# An antibody on a MIP18 family-like protein, step by step

The target is a MIP18 family-like domain-containing protein from Bacteroidota.

Target sequence: MDTEEMKILEMLKKVIDPELMVNIIDLGLVYGATFDAAGRQIDVALTLTSPGCPMGGIIIEDAQQTLESNYPGFNVNINLVWEPAWSIERLSAKGKAELGFS

Starting antibody Fv, heavy chain (HC) and light chain (LC) each numbered straight along the chain: VH: QVQLKQSGAELVRPGASVKLSCKASGYTFTDGQINWLKKRPGQGLEWIARIVPKLGGAYYNENFKDKATLTAEKSSSNVYMQLSSLTSEDSAVYFCARTGIINTGEGSKTLAVWGTGTTVTVSS VL: DIVMTQSQKFMSTSGGDRVSITCKTSQNVDNELAWFQQKPGQSPKLLIYSASNRYTGVSDRFTGSGSGTEFIFTISYAQSEDLADYFCHQTDDVTLTFGAGTKLELK

This is the structural model for those sequences.
């Protein structure tokens, strides 16, 4: 379970926020992921840098396509969440460097 | 069509500073990142720094942090790089380049769009 | 920093032959590798991104392959307009690095 969750997070590093050109893991936009092998279900808690982000749909679709292609036959659900609100403190060290915060 | 237009050639004296410009057009300026790169004859490209105009943050190659300063001017869609304390080692062609593949949602961070380059010559 | 090594500094062609250029990286960059062409007095031109994807408008004579730490760029049959400098570039790290380049020359 934890091992498969970590693989899901690693796959999501391929999903780039096109506004900032930083992947969603390094931006801290993924609050969690769950893997249910028996139910063939993946759920991802995803947020955005602001509620008005025009790229939200592109990010959600990219995340969904990325996981569906790696887990054929799974139901992938990208859940958009707003609590807690995203903040710059959620950037990884790499994300901070990419955006010029160190 | 996405374009980066760079300022013209510079002939400068040792010890001076120079400010190079990179004007973006054809996309929303606050989207993405602008990189600056140095090219000298017989050497590979060196990455200097990047700036994120939306947030104003800049990240520098350690080798250039005391040489280069990046700024962005949203009102004119310009990114600037100031080079200070110029020496003959700073004589080069300097490029700006935008991160990403244009016109798609593809997740590549490569440099598809480049400026035309600015030649800086530091006189002896 | 990720060191990008192109062992061939120069390559010669008589025209019509296959040319291959190798790029080795000091650490795994997955598929975050691109190939560029640069002619004198011009800006670099993107040819291949994500190791093997041709950029829009690039001839199918140009191909890329490899992953991880070893990558190959191939011109299936070289033409006079292919005489240029070719270099690899990685975007896996926050610090961007480039190969020193391989100059393709007429024999």
């Amino acid at each position: 379970m934890d091992t498969e969750e970590m693989k899901i997070l690693e796959m999501l590093k391929k999903v780039i926020d096109p506004e900032l050109m930083v992947n969603i893991i390094d931006l801290g936009l993924v609050y969690g992921a769950t893997f249910d092998a028996a139910g063939r279900q993946i759920d991802v808690a995803l947020t955005l840098t602001s509620p008005g982000c025009p790229m939200g749909g592109i990010i959600i679709e990219d995340a969904q396509q990325t996981l569906e292609s790696n887990y054929p036959g799974f139901n992938v659900n990208i859940n958009l969440v707003w609590e807690p609100a995203w903040s710059i403190e959620r950037l990884s060290a790499k994300g901070k460097a990419e955006l010029g915060f160190s | 069509q996405v374009q980066l237009k760079q300022s013209g050639a510079e002939l400068v004296r040792p010890g001076a500073s120079v400010k190079l410009s990179c004007k973006a057009s054809g996309y929303t300026f606050t989207d993405g990142q602008i990189n600056w790169l140095k090219k000298r004859p017989g050497q590979g490209l060196e990455w200097i720094a990047r700036i994120v105009p939306k947030l104003g943050g800049a990240y520098y190659n350690e080798n250039f942090k005391d040489k280069a300063t990046l700024t962005a001017e949203k009102s004119s869609s310009n990114v600037y790089m100031q080079l200070s304390s110029l020496t003959s080692e700073d004589s080069a062609v300097y490029f700006c380049a935008r991160t990403g593949i244009i016109n798609t949602g593809e997740g590549s961070k490569t440099l598809a769009v480049w400026g035309t380059g600015t030649t800086v010559t530091v006189s002896s | 920093d990720i060191v990008m090594t192109q062992s061939q500094k120069f390559m010669s062609t008589s025209g019509g032959d296959r040319v291959s250029i190798t790029c080795k990286t000091s650490q795994n960059v997955d598929n975050e590798l691109a190939w560029f062409q640069q002619k004198p007095g011009q800006s670099p031109k993107l040819l291949i991104y994500s190791a093997s994807n041709r950029y829009t408008g690039v001839s199918d004579r140009f191909t890329g392959s490899g992953s991880g730490t070893e990558f190959i760029f191939t011109i299936s049959y070289a033409q006079s307009e292919d005489l240029a400098d070719y270099f690899c570039h990685q975007t896996d790290d926050v610090t961007l690095t480039f190969g020193a380049g391989t100059k393709l020359e007429l024999k």

Everything said here about structure or binding was computed by a structure prediction model that scores interfaces; none of it was measured.

1. Take the HC replacements Y59F, in CDR-H2, and S108G, in CDR-H3, made together. Is predicted binding to the target increased, decreased or unchanged? Unchanged, or very nearly, so the parent sequence stays as it was. Y59 lies against the target's A97, and F59 does the same. The two rings differ only by a hydroxyl, which probably matters little here. Residue 108 has only slight contact with the target before and after: near M21 as serine, near I16 as glycine.

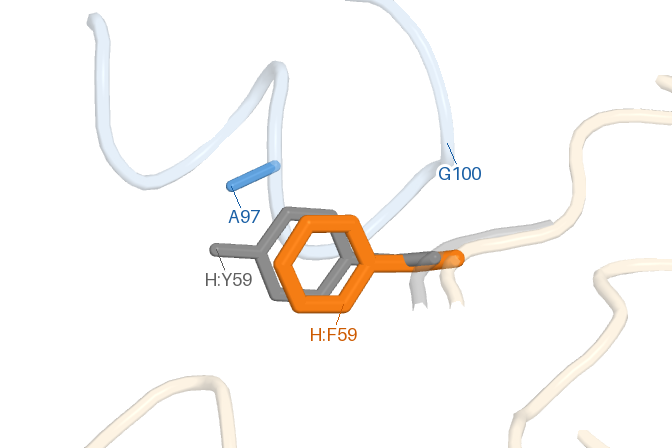
Close-up of HC Y59F with the target's A97 and G100, the old side chain in gray, the new one in orange and the target in blue. The close-ups each come from a single predicted structure, whose polar contacts are dashed; the text counts only contacts that most of the models share.

2. Could HC G32K, in CDR-H1, together with HC R50A, in CDR-H2, hurt the interaction? Yes, the model expects a large loss, and the parent sequence is kept. G32 starts with a backbone-to-backbone hydrogen bond to the target's E19, while R50 only grazes A97 and E98. With both replacements the model no longer settles on a trustworthy arrangement. A long lysine side chain may be too big for a spot where glycine had none, but the pair was tried only together, so the blame can't be divided.

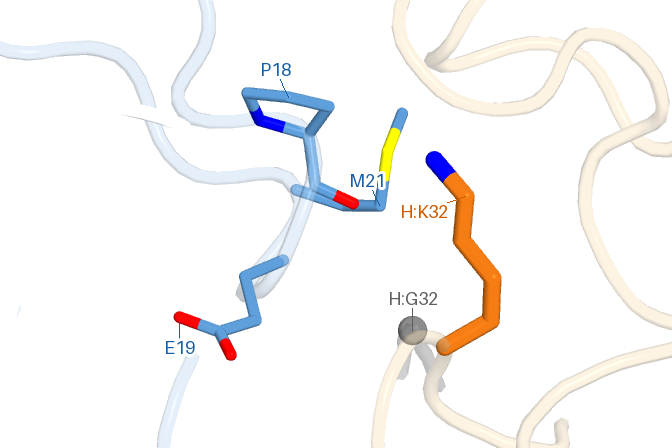
HC G32K laid onto the earlier design's pose, with the target's P18, E19 and M21.

3. Now G32 becomes an acid instead: does HC G32D, joined by HC Y59L, help or harm the binder? It harms it, and severely, by the model's estimate; the parent sequence stands. The backbone bond to the target's E19 and the packing of Y59 on A97 both belong to a pose that the model can't recover with confidence. Aspartate would bring a negative charge towards the negative E19, a plausible handicap, though Y59L may share the responsibility.

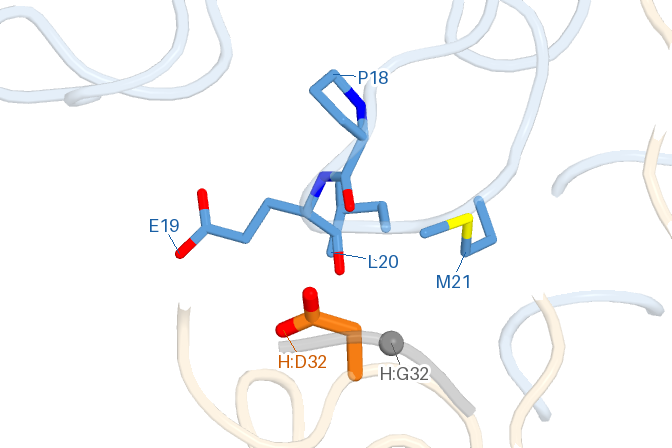
Close-up of HC G32D with the target's P18, E19, L20 and M21.

4. What of two neighbors in CDR-H2, HC K54N and HC G57L: is predicted binding increased, decreased or unchanged? Decreased, by a wide margin, and the parent sequence carries on. K54 lies along the target's E19 and forms a salt bridge with it; G57 makes slight contact with L99 and G100. Neither new residue is placed reliably. Asparagine has no charge with which to replace the salt bridge, which probably counts against it, but the effect of G57L is not separated out.

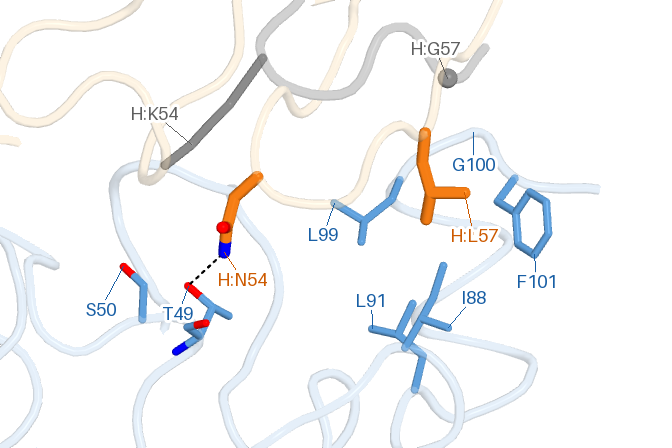
Close-up of HC G57L and K54N with the target's T49, S50, I88, L91, L99, G100 and F101.

5. Suppose two side chains are cut back to alanine, HC Q33A in CDR-H1 and HC V52A in CDR-H2. Is that likely to hurt the interaction? Yes, the predicted loss is large, and the parent sequence remains. Q33 hydrogen-bonds to the backbone of the target's L20 and rests on M21, while V52 covers L99. Alanine is too small to fill either role fully, which may be why no dependable pose emerges. Which of the two cuts costs more is unknown.

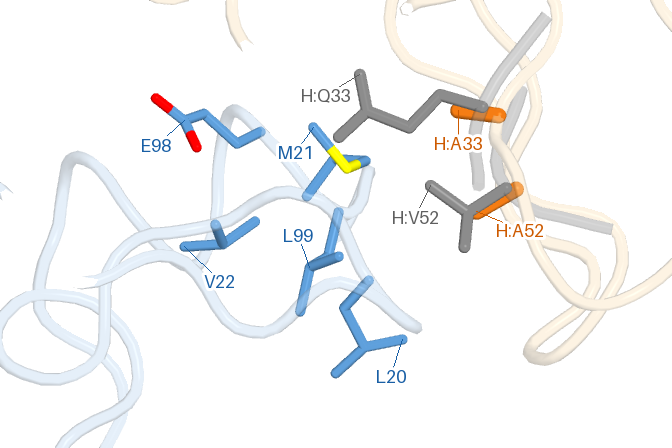
HC Q33A and V52A laid onto the earlier design's pose, with the target's L20, M21, V22, E98 and L99.

6. Put plainly, do HC G57N, in CDR-H2, and HC G105T, in CDR-H3, help or harm? They help, according to the model, and the pair becomes part of the parent sequence. G57 had only grazed the target's L99 and G100. N57 hydrogen-bonds through its side chain to the backbone of L99 and packs against G100. T105 gains no more than a light touch on D62. The polar side chain of asparagine probably suits this exposed backbone, though G105T was never tested apart from it.

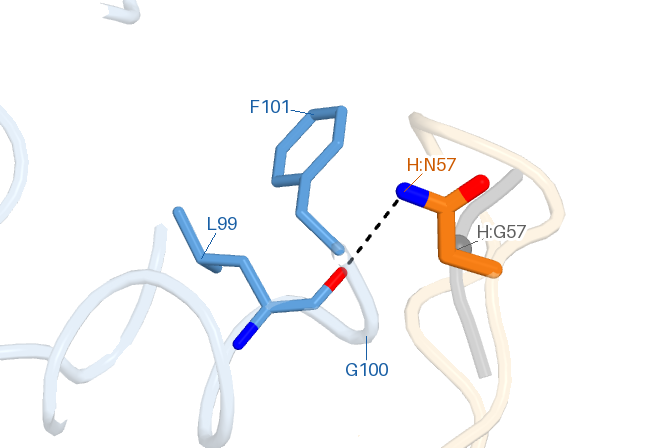
Close-up of HC G57N with the target's L99, G100 and F101.

7. Next come HC L55S, in CDR-H2, and LC N31G, in CDR-L1. Is predicted binding increased, decreased or unchanged? Decreased, again heavily, so the parent sequence is retained. L55 packs on the target's L99 and F101, and LC N31 hydrogen-bonds to K14. After the change, neither position has a reliable place. Serine is small and polar, likely a poor partner for a leucine and a phenylalanine, but the lost LC contact could also contribute.

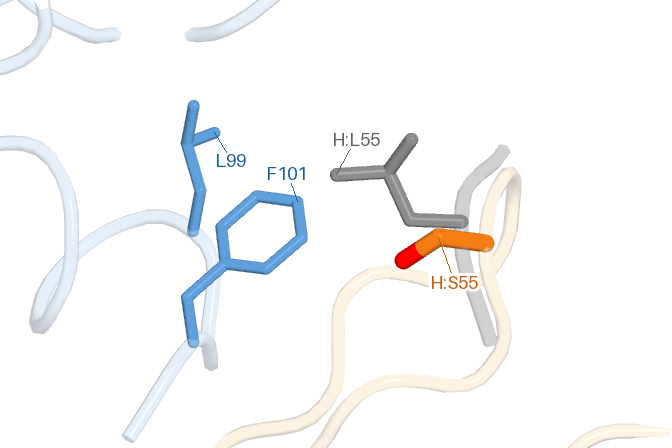
Close-up of HC L55S with the target's L99 and F101.

8. Would HC Q33H, in CDR-H1, and HC T99W, in CDR-H3, be likely to hurt the interaction? Yes, the model ranks the pair plainly worse, and the parent sequence is unchanged. H33 keeps the hydrogen bond to the backbone of the target's L20 and packs on both L20 and M21. W99, despite its size, has less hold on M21 than T99 had. Nearby, I101 gains packing on I16 and M21, while LC N31 loses its bond to K14. With gains and losses mixed, the contacts don't settle the reason.

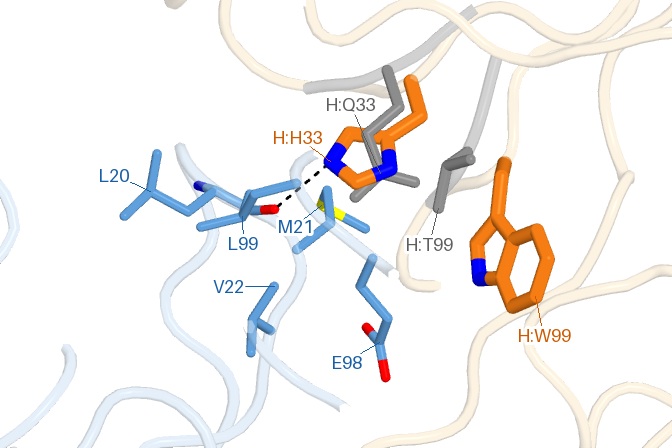
Close-up of HC Q33H and T99W with the target's L20, M21, V22, E98 and L99.

9. Two CDR-H1 replacements follow, HC D31T and HC Q33L. Do they help or harm the binder? They help, the model predicts, and both join the parent sequence. D31 had placed a negative charge close to the target's E19; T31 is neutral and only skims P18 and E19. L33 gives up the hydrogen bond to L20 but still packs on M21. G32 now bonds, backbone to backbone, with P18 instead of E19. Relief from the like charges is a reasonable explanation, although the share due to Q33L is unknown.

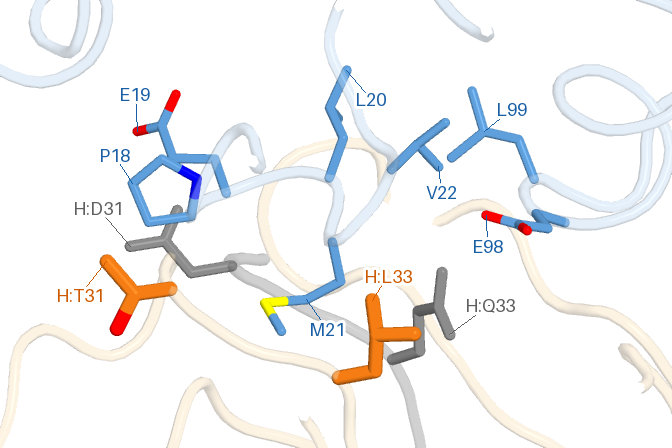
Close-up of HC Q33L and D31T with the target's P18, E19, L20, M21, V22, E98 and L99.

10. Position 54 returns: with HC K54L, in CDR-H2, and HC T110S, in CDR-H3, is predicted binding increased, decreased or unchanged? Decreased, and by a lot; the parent sequence holds. L54 still packs on the target's E19, but the salt bridge is gone. Residue 110 has no steady contact with the target in either form. Losing the charge pairing is the likeliest cause, though I101 also loses its packing on I16 and P18.

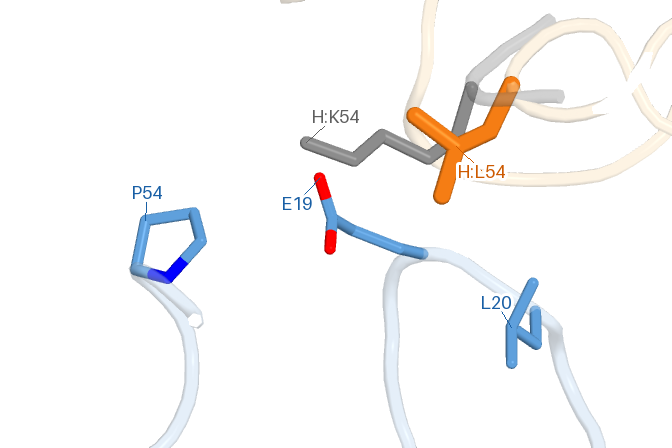
Close-up of HC K54L with the target's E19, L20 and P54.

11. Is a larger side chain at HC L55F, in CDR-H2, made along with HC G107V, in CDR-H3, likely to hurt the interaction? Yes, the predicted drop is large, and the parent sequence stays. Yet F55 reaches the target's L20, W86 and F101, where L55 packed on L20 alone, and V107 packs on I16, P18 and M21. Elsewhere, V52 loses L20, and I101 loses I16 and M21. The added contacts don't explain the result; perhaps the extra bulk displaces neighbors that fitted better.

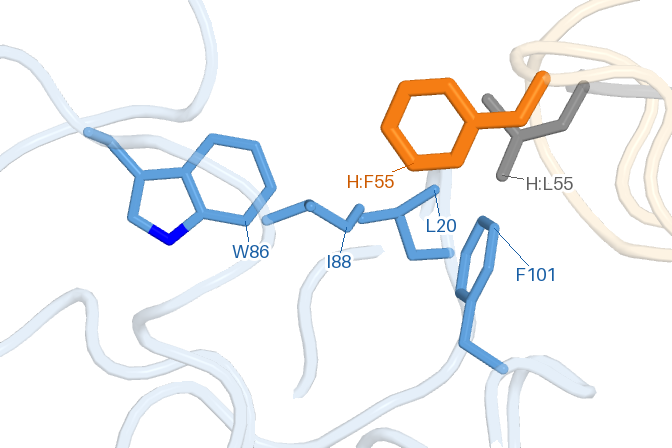
Close-up of HC L55F with the target's L20, W86, I88 and F101.

12. Do HC T31S, in CDR-H1, and HC K54Y, in CDR-H2, help or harm? They harm binding badly, in the model's view, and the parent sequence goes on. S31 gains a hydrogen bond to the backbone of the target's P18. Y54 still packs on E19 but can't form the salt bridge that K54 made. An uncharged ring is probably a weak substitute for a positive charge beside E19, and the new bond at S31 doesn't make up the difference.

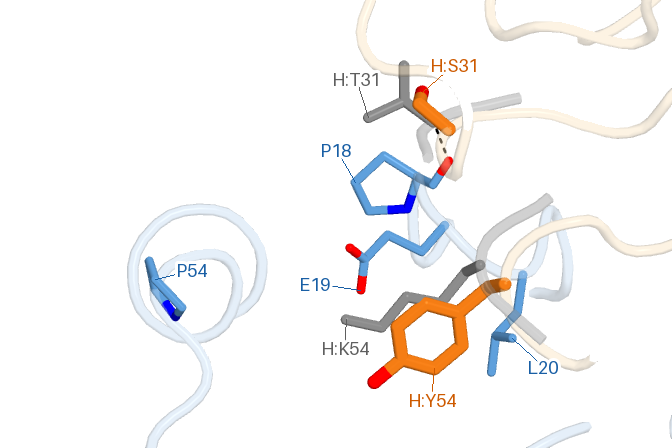
Close-up of HC K54Y and T31S with the target's P18, E19, L20 and P54.

13. For HC T99L, in CDR-H3, and LC E32D, in CDR-L1, is predicted binding increased, decreased or unchanged? Unchanged, more or less, so the parent sequence is kept. T99 and L99 alike have only light contact with the target's M21, and LC residue 32 has no steady contact in either form. HC K109 does lose its salt bridge with E98, apparently at little cost.

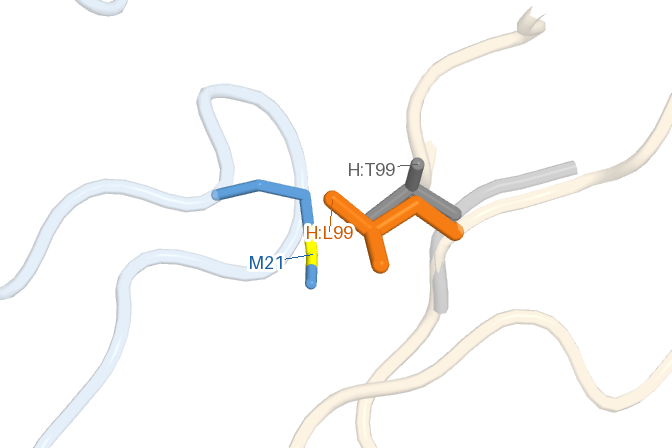
Close-up of HC T99L with the target's M21.

14. Would HC K54L, now paired with HC T105Y in CDR-H3, be likely to hurt the interaction? Yes, the model again foresees a large loss, and the parent sequence is kept. Y105 packs on the target's E61 and D62, where T105 had merely brushed K14. L54 packs on E19 without the salt bridge. A different partner, then, leaves K54L no better off, which fits the idea that the positive charge matters.

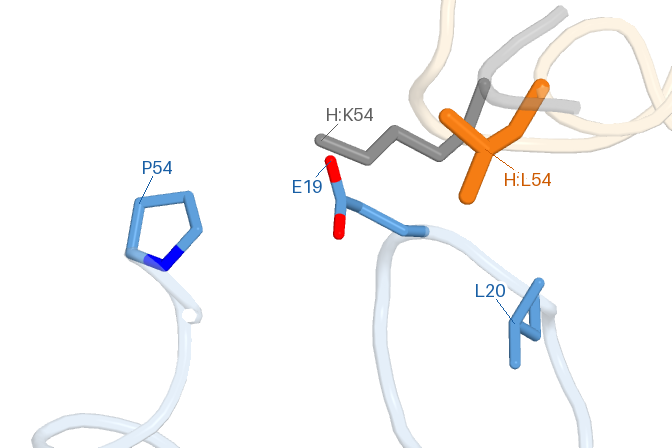
Close-up of HC K54L with the target's E19, L20 and P54.

15. Finally, do HC Y59G, in CDR-H2, and HC K109L, in CDR-H3, help or harm the binder? They help, by the model's reckoning, and both enter the parent sequence. G59 retains only slight contact with the target's G100, on which Y59 had packed. L109 gives up the salt bridge with E98 and the hydrogen bond to the backbone of M21, but still packs on I16 and M21. A greasy side chain probably suits those two residues well, though the pair was tested only together.

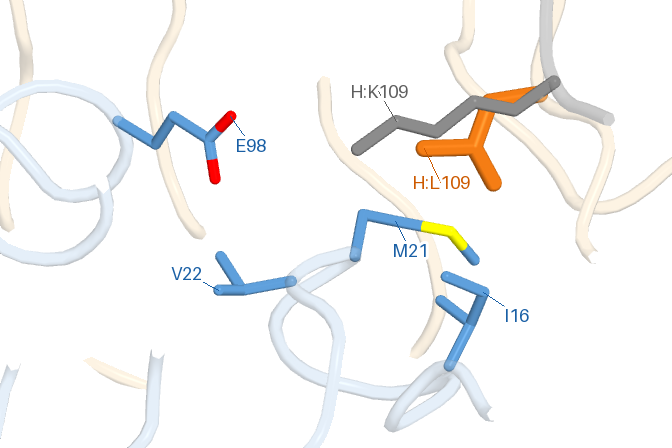
Close-up of HC K109L with the target's I16, M21, V22 and E98.

This last parent sequence is the best design overall, predicted to be far better than the start, with an interface the model places confidently. It carries G57N, G105T, D31T, Q33L, Y59G and K109L, all in HC.

Final design: VH: QVQLKQSGAELVRPGASVKLSCKASGYTFTTGLINWLKKRPGQGLEWIARIVPKLGNAGYNENFKDKATLTAEKSSSNVYMQLSSLTSEDSAVYFCARTGIINTTEGSLTLAVWGTGTTVTVSS VL: DIVMTQSQKFMSTSGGDRVSITCKTSQNVDNELAWFQQKPGQSPKLLIYSASNRYTGVSDRFTGSGSGTEFIFTISYAQSEDLADYFCHQTDDVTLTFGAGTKLELK

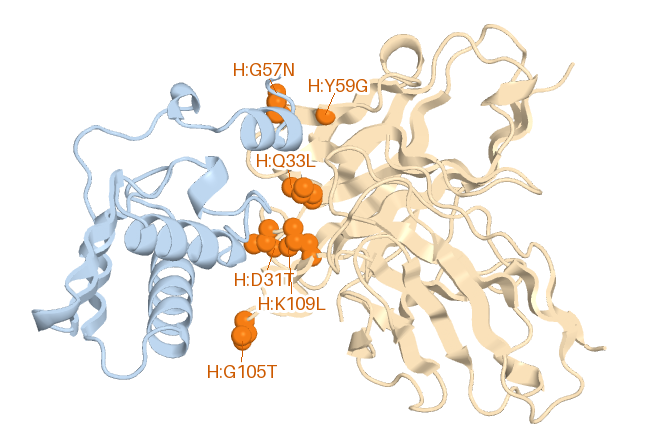
The whole final complex, with the target in pale blue, the binder in pale orange and the side chains that differ from the start as orange spheres.

What does this target want from a binder? The predictions favor a positive charge at HC 54, facing the target's E19: asparagine, leucine and tyrosine all fared far worse there, though always with a second replacement. HC 32 is best left as glycine, bonding through its backbone, since lysine and aspartate both came with large losses. Beside it, a neutral residue at HC 31 seems preferable to an acid near E19.

The greasy patch formed by the target's I16, L20, M21, L99 and F101 calls for fitted, mostly nonpolar side chains: leucine at HC 33, valine at 52, leucine at 55 and leucine at 109, with I101, never replaced, alongside. Size matters as well as greasiness, because serine and phenylalanine at 55 both accompanied steep losses. At HC 57, asparagine, which bonds to the backbone of L99 and G100, looks better than leucine.

Some positions are more forgiving. HC 59 accepted phenylalanine, and glycine was part of a gain. HC 99 took leucine without much change, while tryptophan came with a loss. The things to avoid are an acid near E19, the loss of K54's charge, and cutting back or overfilling the greasy patch. Because every step changed two residues at once, these remain leanings of the model, not settled rules.